Nanobody substitutions against a Chloroflexota addiction module antitoxin

Target, the addiction module antitoxin (possibly one domain of it): MYRFDFTAGAERELDHLDSLTRTRILKRLKRLGENADVVQHEELTGPLSDLFKLRVGDYRVLYDIIESENLILVHQIGHRSDVYRRK

Starting nanobody, numbered sequentially along the chain: QVQLVESGGGLVQAGGSLRLSCAASGSVSSISRTGWYRQAPGKERELVAAINKSLGSTYYADSVKGRFTISRDNAKNTVYLQMNSLKPEDTAVYYCAAYLKEIRRTYWGQGTQVTVSS

Structure prediction before any mutation:
């Protein structure tokens, strides 16, 4: 069973979401952690190819997996229309 | 094949600062994430800070948030750990690690000792 955590940037993004969306994302991350060994993680391509994505309604959660720490690390959260933009 | 050379460790009094450096060579374009780990005697190695390649986003363990800063200089293929407000509990061997996602392999540096005296 994997735990999950957030980069400082992703934590700020999570805190700026409405409470319903934030709750849905947290529940999906919990399920992802519980099933991390059996799910097919969706890889990104191109400049974000070091990350995976989790789809939550119109939102996307970009993460990587640190197996040595049993950790799903969330790097970015955003609406599907703008989440793939670099800062 | 990635080689990592750490530097900057030493002895410092509590409240002081150190800056660790991790210079990478070899297949550096293949590194997906660089991290700093530490291991105190009798304890498990723990992740302290990490920075990912694509976004440059950073992660910190709760025990070091607000005191440590990871950064990178891509021109030098070097990742730094600025350690401020050091505590005796930070005493450990600090290791640089580079993770290559495509081959699922981690390369480690030799470690550098950090000792914080009270």
């Amino acid at each position: 069973m994997y735990r999950f955590d957030f980069t400082a940037g992703a934590e700020r993004e999570l805190d700026h979401l409405d409470s319903l969306t934030r709750t849905r994302i947290l529940k999906r991350l919990k399920r992802l952690g519980e099933n991390a060994d059996v799910v097919q993680h969706e890889e990104l391509t191109g400049p974000l190819s070091d990350l995976f994505k989790l789809r939550v309604g119109d939102y996307r959660v970009l993460y990587d997996i640190i197996e040595s720490e049993n950790l799903i690390l969330v790097h970015q959260i955003g609406h599907r229309s703008d989440v793939y933009r670099r800062k | 094949q990635v080689q990592l050379v750490e530097s900057g460790g030493g002895l410092v009094q509590a409240g002081g600062s150190l800056r660790l450096s991790c210079a990478a060579s070899g297949s550096v374009s293949s590194i997906s994430r660089t991290g700093w780990y530490r291991q105190a005697p009798g304890k498990e190695r723990e992740l302290v800070a990490a920075i990912n390649k694509s976004l440059g986003s950073t992660y910190y363990a709760d025990s070091v948030k607000g005191r440590f800063t990871i950064s990178r200089d891509n021109a030098k293929n070097t990742v730094y750990l600025q350690m401020n407000s050091l505590k005796p509990e930070d005493t450990a061997v600090y290791y640089c690690a580079a993770y290559l996602k495509e081959i699922r392999r981690t390369y480690w540096g030799q470690g550098t000792q950090v000792t914080v005296s009270s």

All structures and binding effects here are model predictions, and experiments might show otherwise.

Mutant 1. N52T+R104Y changed two loops of the starting nanobody, the first parent sequence. N52 in CDR2 had hydrogen-bonded to target D50 and packed against H75, while R104 in CDR3 had formed a salt bridge with target E67. The modelled interface deteriorated sharply, and no reliable pose emerged. Threonine's shorter reach, the lost charge or both may have been responsible.

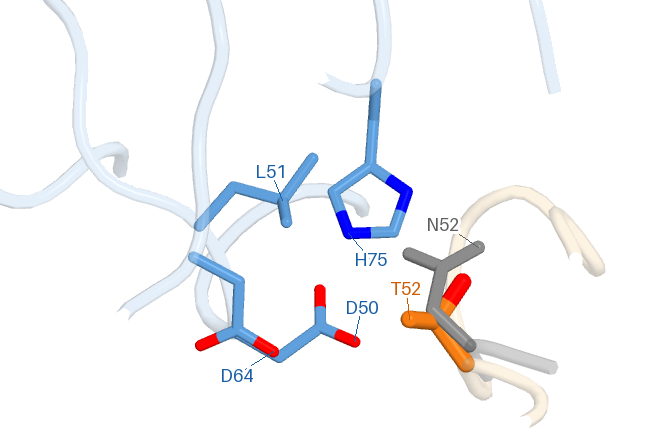
N52T near target D50, L51, D64 and H75, with the old side chain gray, the new one orange and target residues blue. Here and below, any dashes link polar atoms that lie close in one sampled model; the text counts only contacts that most of the models share.

Mutant 2. R105T replaced a CDR3 arginine with no stable target contact. The modelled interface held about level, and the parent sequence was kept. Threonine made no stable contact either. Elsewhere, binder L55 met target K87, and binder Y59 lost its hydrogen bond to target D5, apparently at little net cost.

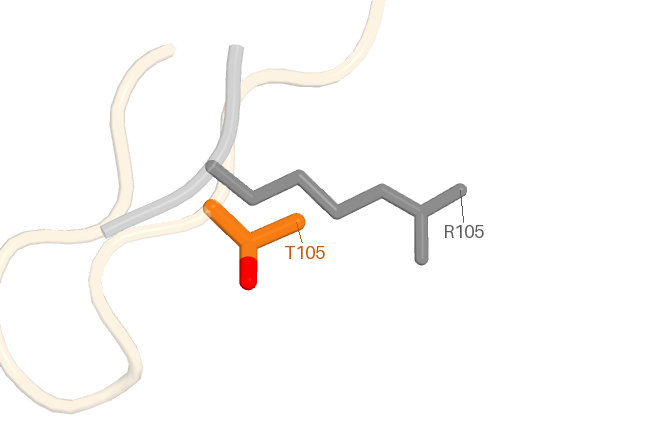
R105T, with no target residue near enough to draw.

Mutant 3. S54L altered a CDR2 serine that packed against target L48 and hydrogen-bonded to D50 through both backbone and side chain. A large deterioration of the modelled interface followed, leaving no dependable pose. Leucine lacks the hydroxyl and probably crowded this target loop.

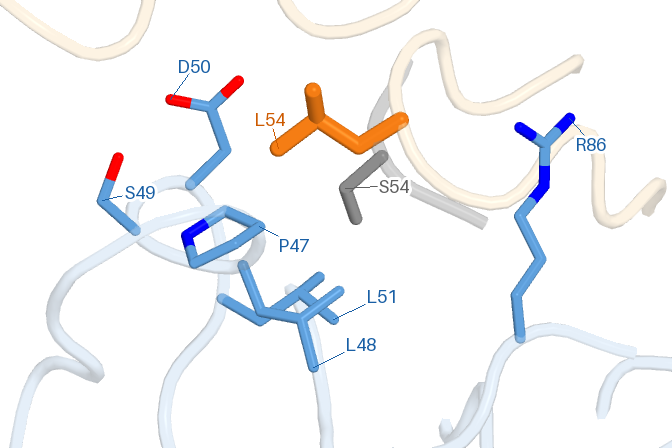
S54L beside target P47, L48, S49, D50, L51 and R86.

Mutant 4. Y59K removed a CDR2 tyrosine that hydrogen-bonded to target D5 and lay against the strand residues D5, L71 and L73. The modelled interface deteriorated severely, and the nanobody could not be placed with confidence. Although lysine could in principle pair with D5, it probably could not replace a flat ring over the leucines.

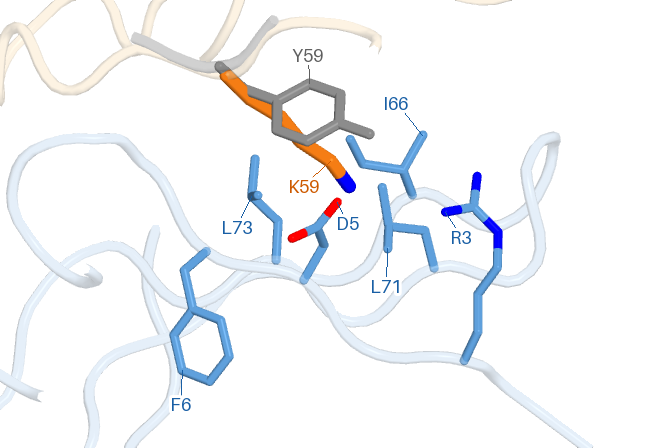
Y59K overlaid on the parent pose, with target R3, D5, F6, I66, L71 and L73.

Mutant 5. R33S+K101G removed two positive charges. R33 in CDR1 had paired with target D64 and packed on I66. K101 in CDR3 had paired with target E43, hydrogen-bonded to the S49 backbone and rested against D50 and F52. The modelled interface deteriorated greatly, with no credible pose. Neither small residue could supply those salt bridges, though their shares of the loss were not separable.

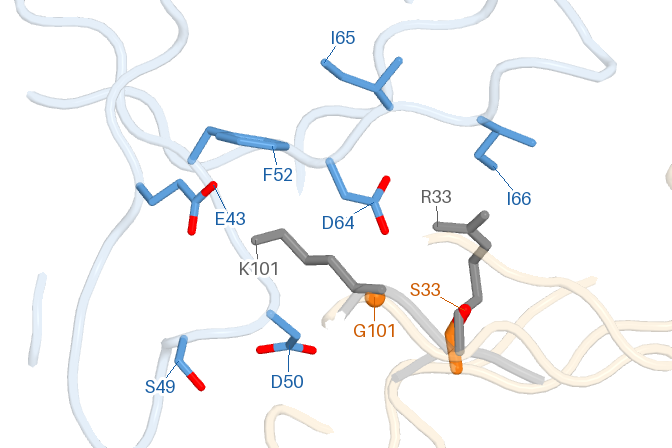
R33S+K101G overlaid on the parent pose, with target E43, S49, D50, F52, D64, I65 and I66.

Mutant 6. N52S shortened the side chain that touched target D50 and H75. The modelled interface deteriorated. Serine only grazed both residues, suggesting that the position needed more reach.

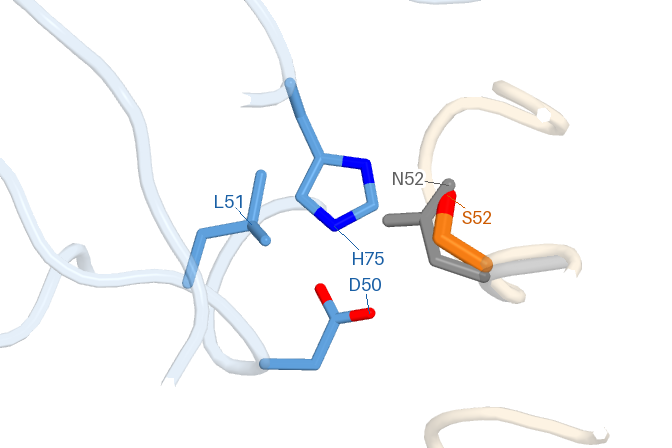
N52S near target D50, L51 and H75.

Mutant 7. S54N put an amide in place of the serine contacting target L48 and D50. Again the modelled interface deteriorated. Asparagine hydrogen-bonded to target D50 and the P47 backbone, but lost the L48 packing and the backbone bond to D50. Binder L55 gained target H75, while binder Y59 lost its bond to target D5. Even a polar replacement seemed too large for serine's close fit.

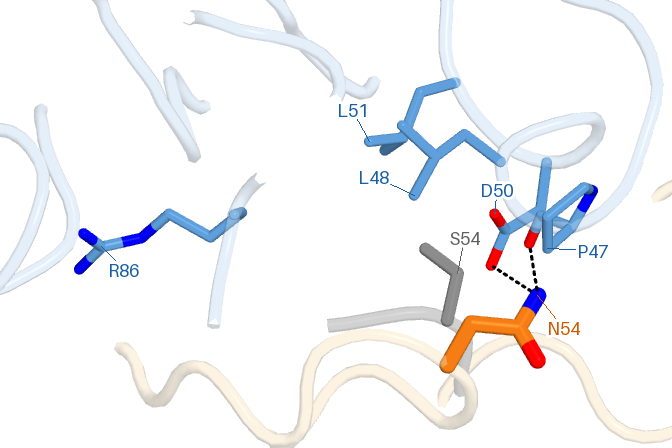
S54N among target P47, L48, D50, L51 and R86.

Mutant 8. R33V+R104K replaced the arginines paired with target D64 and E67, respectively. The modelled interface deteriorated badly and gave no trustworthy pose. Valine cannot form a salt bridge, which made R33V the likelier cause, although lysine might also have been a poor stand-in for arginine.

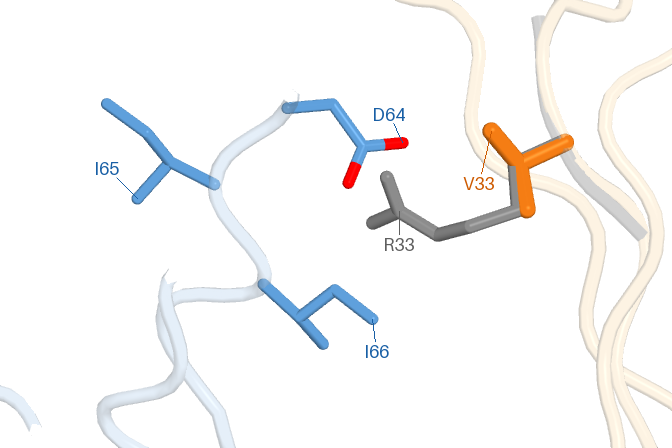
R33V overlaid on the parent pose, with target D64, I65 and I66.

Mutant 9. S54E+K101R changed two residues that both touched target D50, the lysine also pairing with E43. The result was a deterioration of the modelled interface. Binder R101 retained lysine's contacts and added a bond to the target D50 backbone, whereas binder E54 left D50 to pair with target R86. Binder S32 gained a bond to D50, but N52, Y59 and R104 each lost a polar contact. Repulsion between E54 and D50 may have shifted the loop.

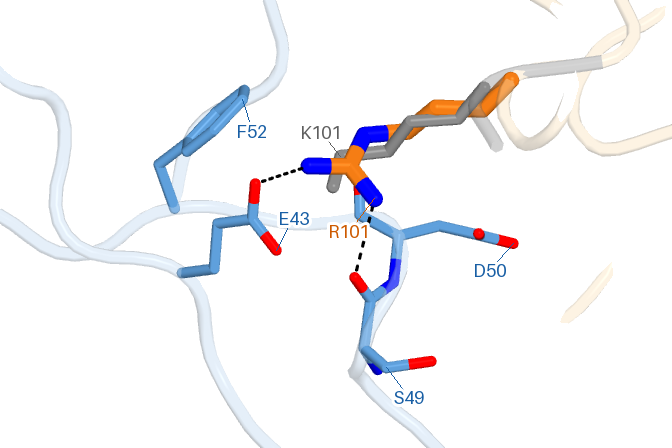
K101R beside target E43, S49, D50 and F52.

Mutant 10. K53R+L55I altered CDR2, where K53 only brushed target D50 and L55 packed on target L48 and L51. The modelled interface deteriorated here too. R53 stayed peripheral, while I55 kept target L51 but traded L48 for H75 and Q76. Despite added packing elsewhere, binder Y59 lost its hydrogen bond. Isoleucine's different branching may have fitted less well, but it was not tested alone.

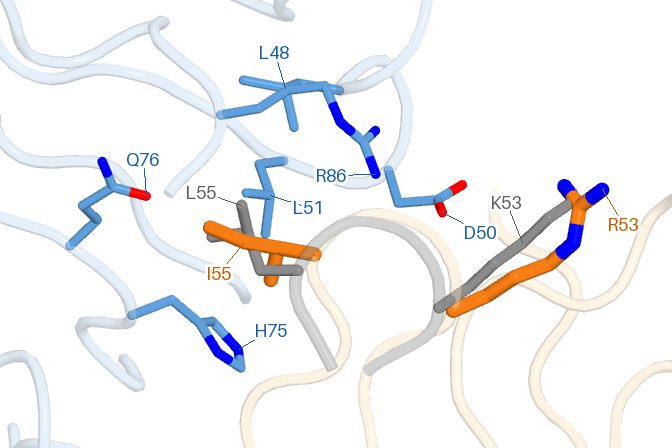
K53R+L55I with target L48, D50, L51, H75, Q76 and R86.

Mutant 11. N52L+K53S replaced the asparagine contacting target D50 and H75 and the lysine that skimmed D50. The modelled interface improved, and this became the parent sequence. Binder L52 gave up the hydrogen bond but packed on target D50, L51 and H75, and binder S57 gained packing on H75. S53 hardly touched the target. Leucine plausibly filled the site better, though the gain belonged to the pair.

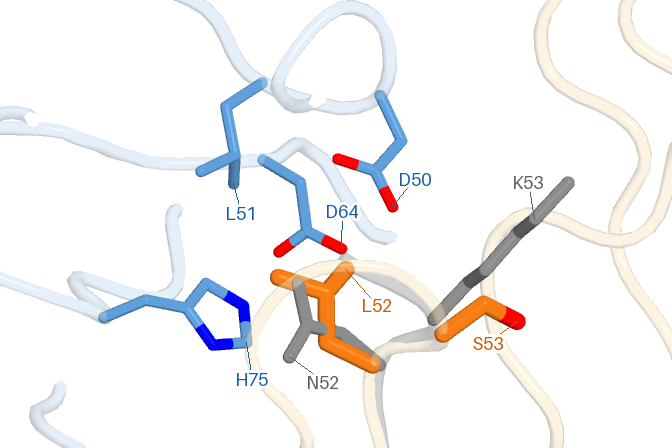
N52L+K53S with target D50, L51, D64 and H75.

Mutant 12. L55W+K101R enlarged the leucine lying against target L48, L51 and, in the new parent sequence, R86, along with the lysine paired with target E43. The modelled interface deteriorated steeply. W55 added target Q76 and a backbone bond to D50, but R101 lacked the E43 salt bridge, and binder S54 lost a bond to D50. Arginine had kept that bridge in mutant 9, so tryptophan's bulk may have displaced the surrounding contacts.

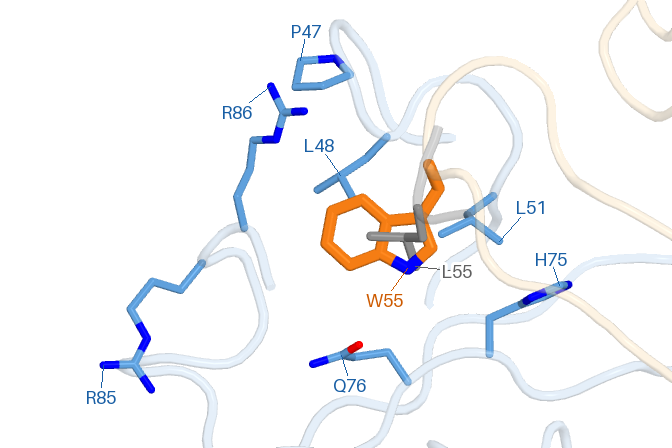
L55W among target P47, L48, L51, H75, Q76, R85 and R86.

Mutant 13. T106D put a negative charge at a CDR3 position with no lasting target contact. An improvement in the modelled interface made this the next parent sequence. Aspartate made no lasting contact either, and binder framework residue Y37 lost its hydrogen bond to target S68. The contacts did not explain the gain.

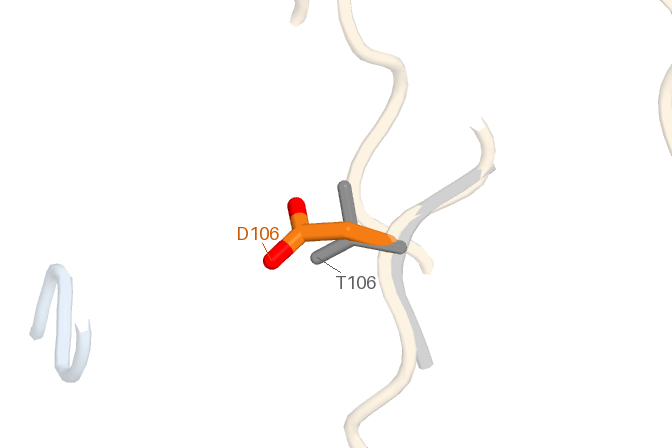
T106D, with no target residue within drawing range.

Mutant 14. T58I changed a CDR2 threonine in glancing contact with target T7 and A8. The modelled interface was essentially unchanged, so the substitution was not kept. I58 formed a backbone-to-backbone hydrogen bond with target A8, while binder Y59 slipped off target L71, perhaps offsetting it.

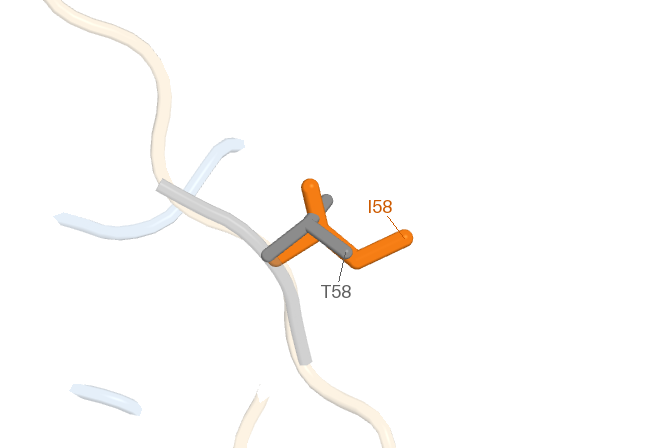
T58I, shown without any target residue close by.

Mutant 15. S30L+L52S changed a CDR1 serine with no regular target contact and the leucine packed on target D50, L51 and H75. The modelled interface deteriorated heavily. L30 found no steady partner, and S52 scarcely reached target D50 and H75. Binder S32 and T58 gained contacts, but Y59 left target L71 and K101 lost its salt bridge. As in mutant 6, serine probably underfilled the site, though S30L may have contributed.

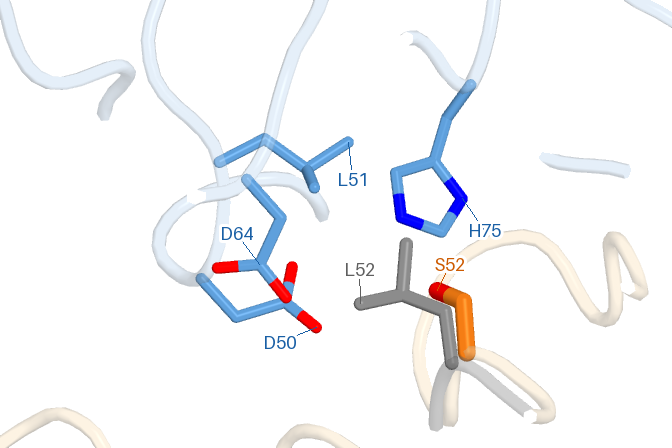
L52S near target D50, L51, D64 and H75.

Mutant 16. S54W placed a large aromatic ring where serine contacted target L48 and D50. The deterioration in the modelled interface was large. W54 packed only on target P47, binder L52 lost target D50, and binder L55 lost target L48 and L51. The ring probably pushed CDR2 away.

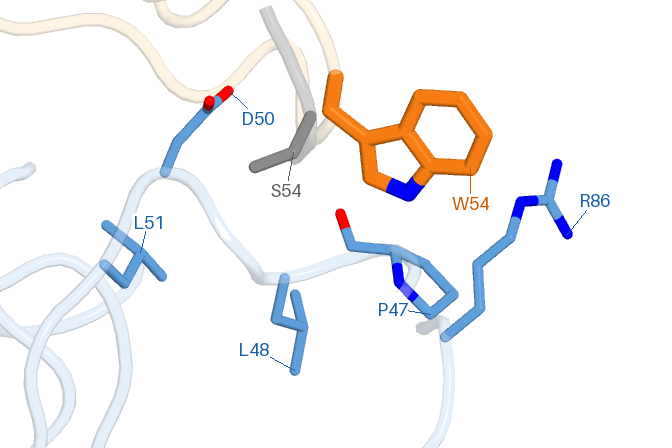
S54W beside target P47, L48, D50, L51 and R86.

The best design was mutant 13, carrying N52L+K53S+T106D. Its modelled interface was confidently predicted and much improved over the start.

Final sequence: QVQLVESGGGLVQAGGSLRLSCAASGSVSSISRTGWYRQAPGKERELVAAILSSLGSTYYADSVKGRFTISRDNAKNTVYLQMNSLKPEDTAVYYCAAYLKEIRRDYWGQGTQVTVSS

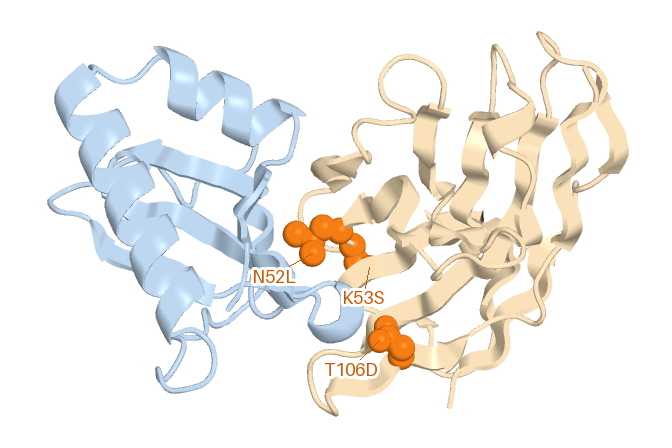
The final complex, with the target pale blue, the binder pale orange and side chains differing from the start as orange spheres.

The predictions favored a closely fitted CDR2 against target L48, D50, L51 and H75. That meant a small, hydrogen-bonding serine at binder position 54, leucines at 52 and 55, and S57 against target T7 and H75. They also favored the ring of binder Y59 over target D5, L71 and L73. Long positive side chains at binder 33, 101 and 104 met target D64, E43 and E67, although these were only ever changed in paired substitutions. Framework Y37 and L47 rested on target E69. Serine at binder 53 and aspartate at 106 accompanied the gains without a clear contact role.

The models disfavored serine at binder 52, every larger residue tried at 54, lysine at 59, and mutants that changed L55 or removed the salt-bridging charges.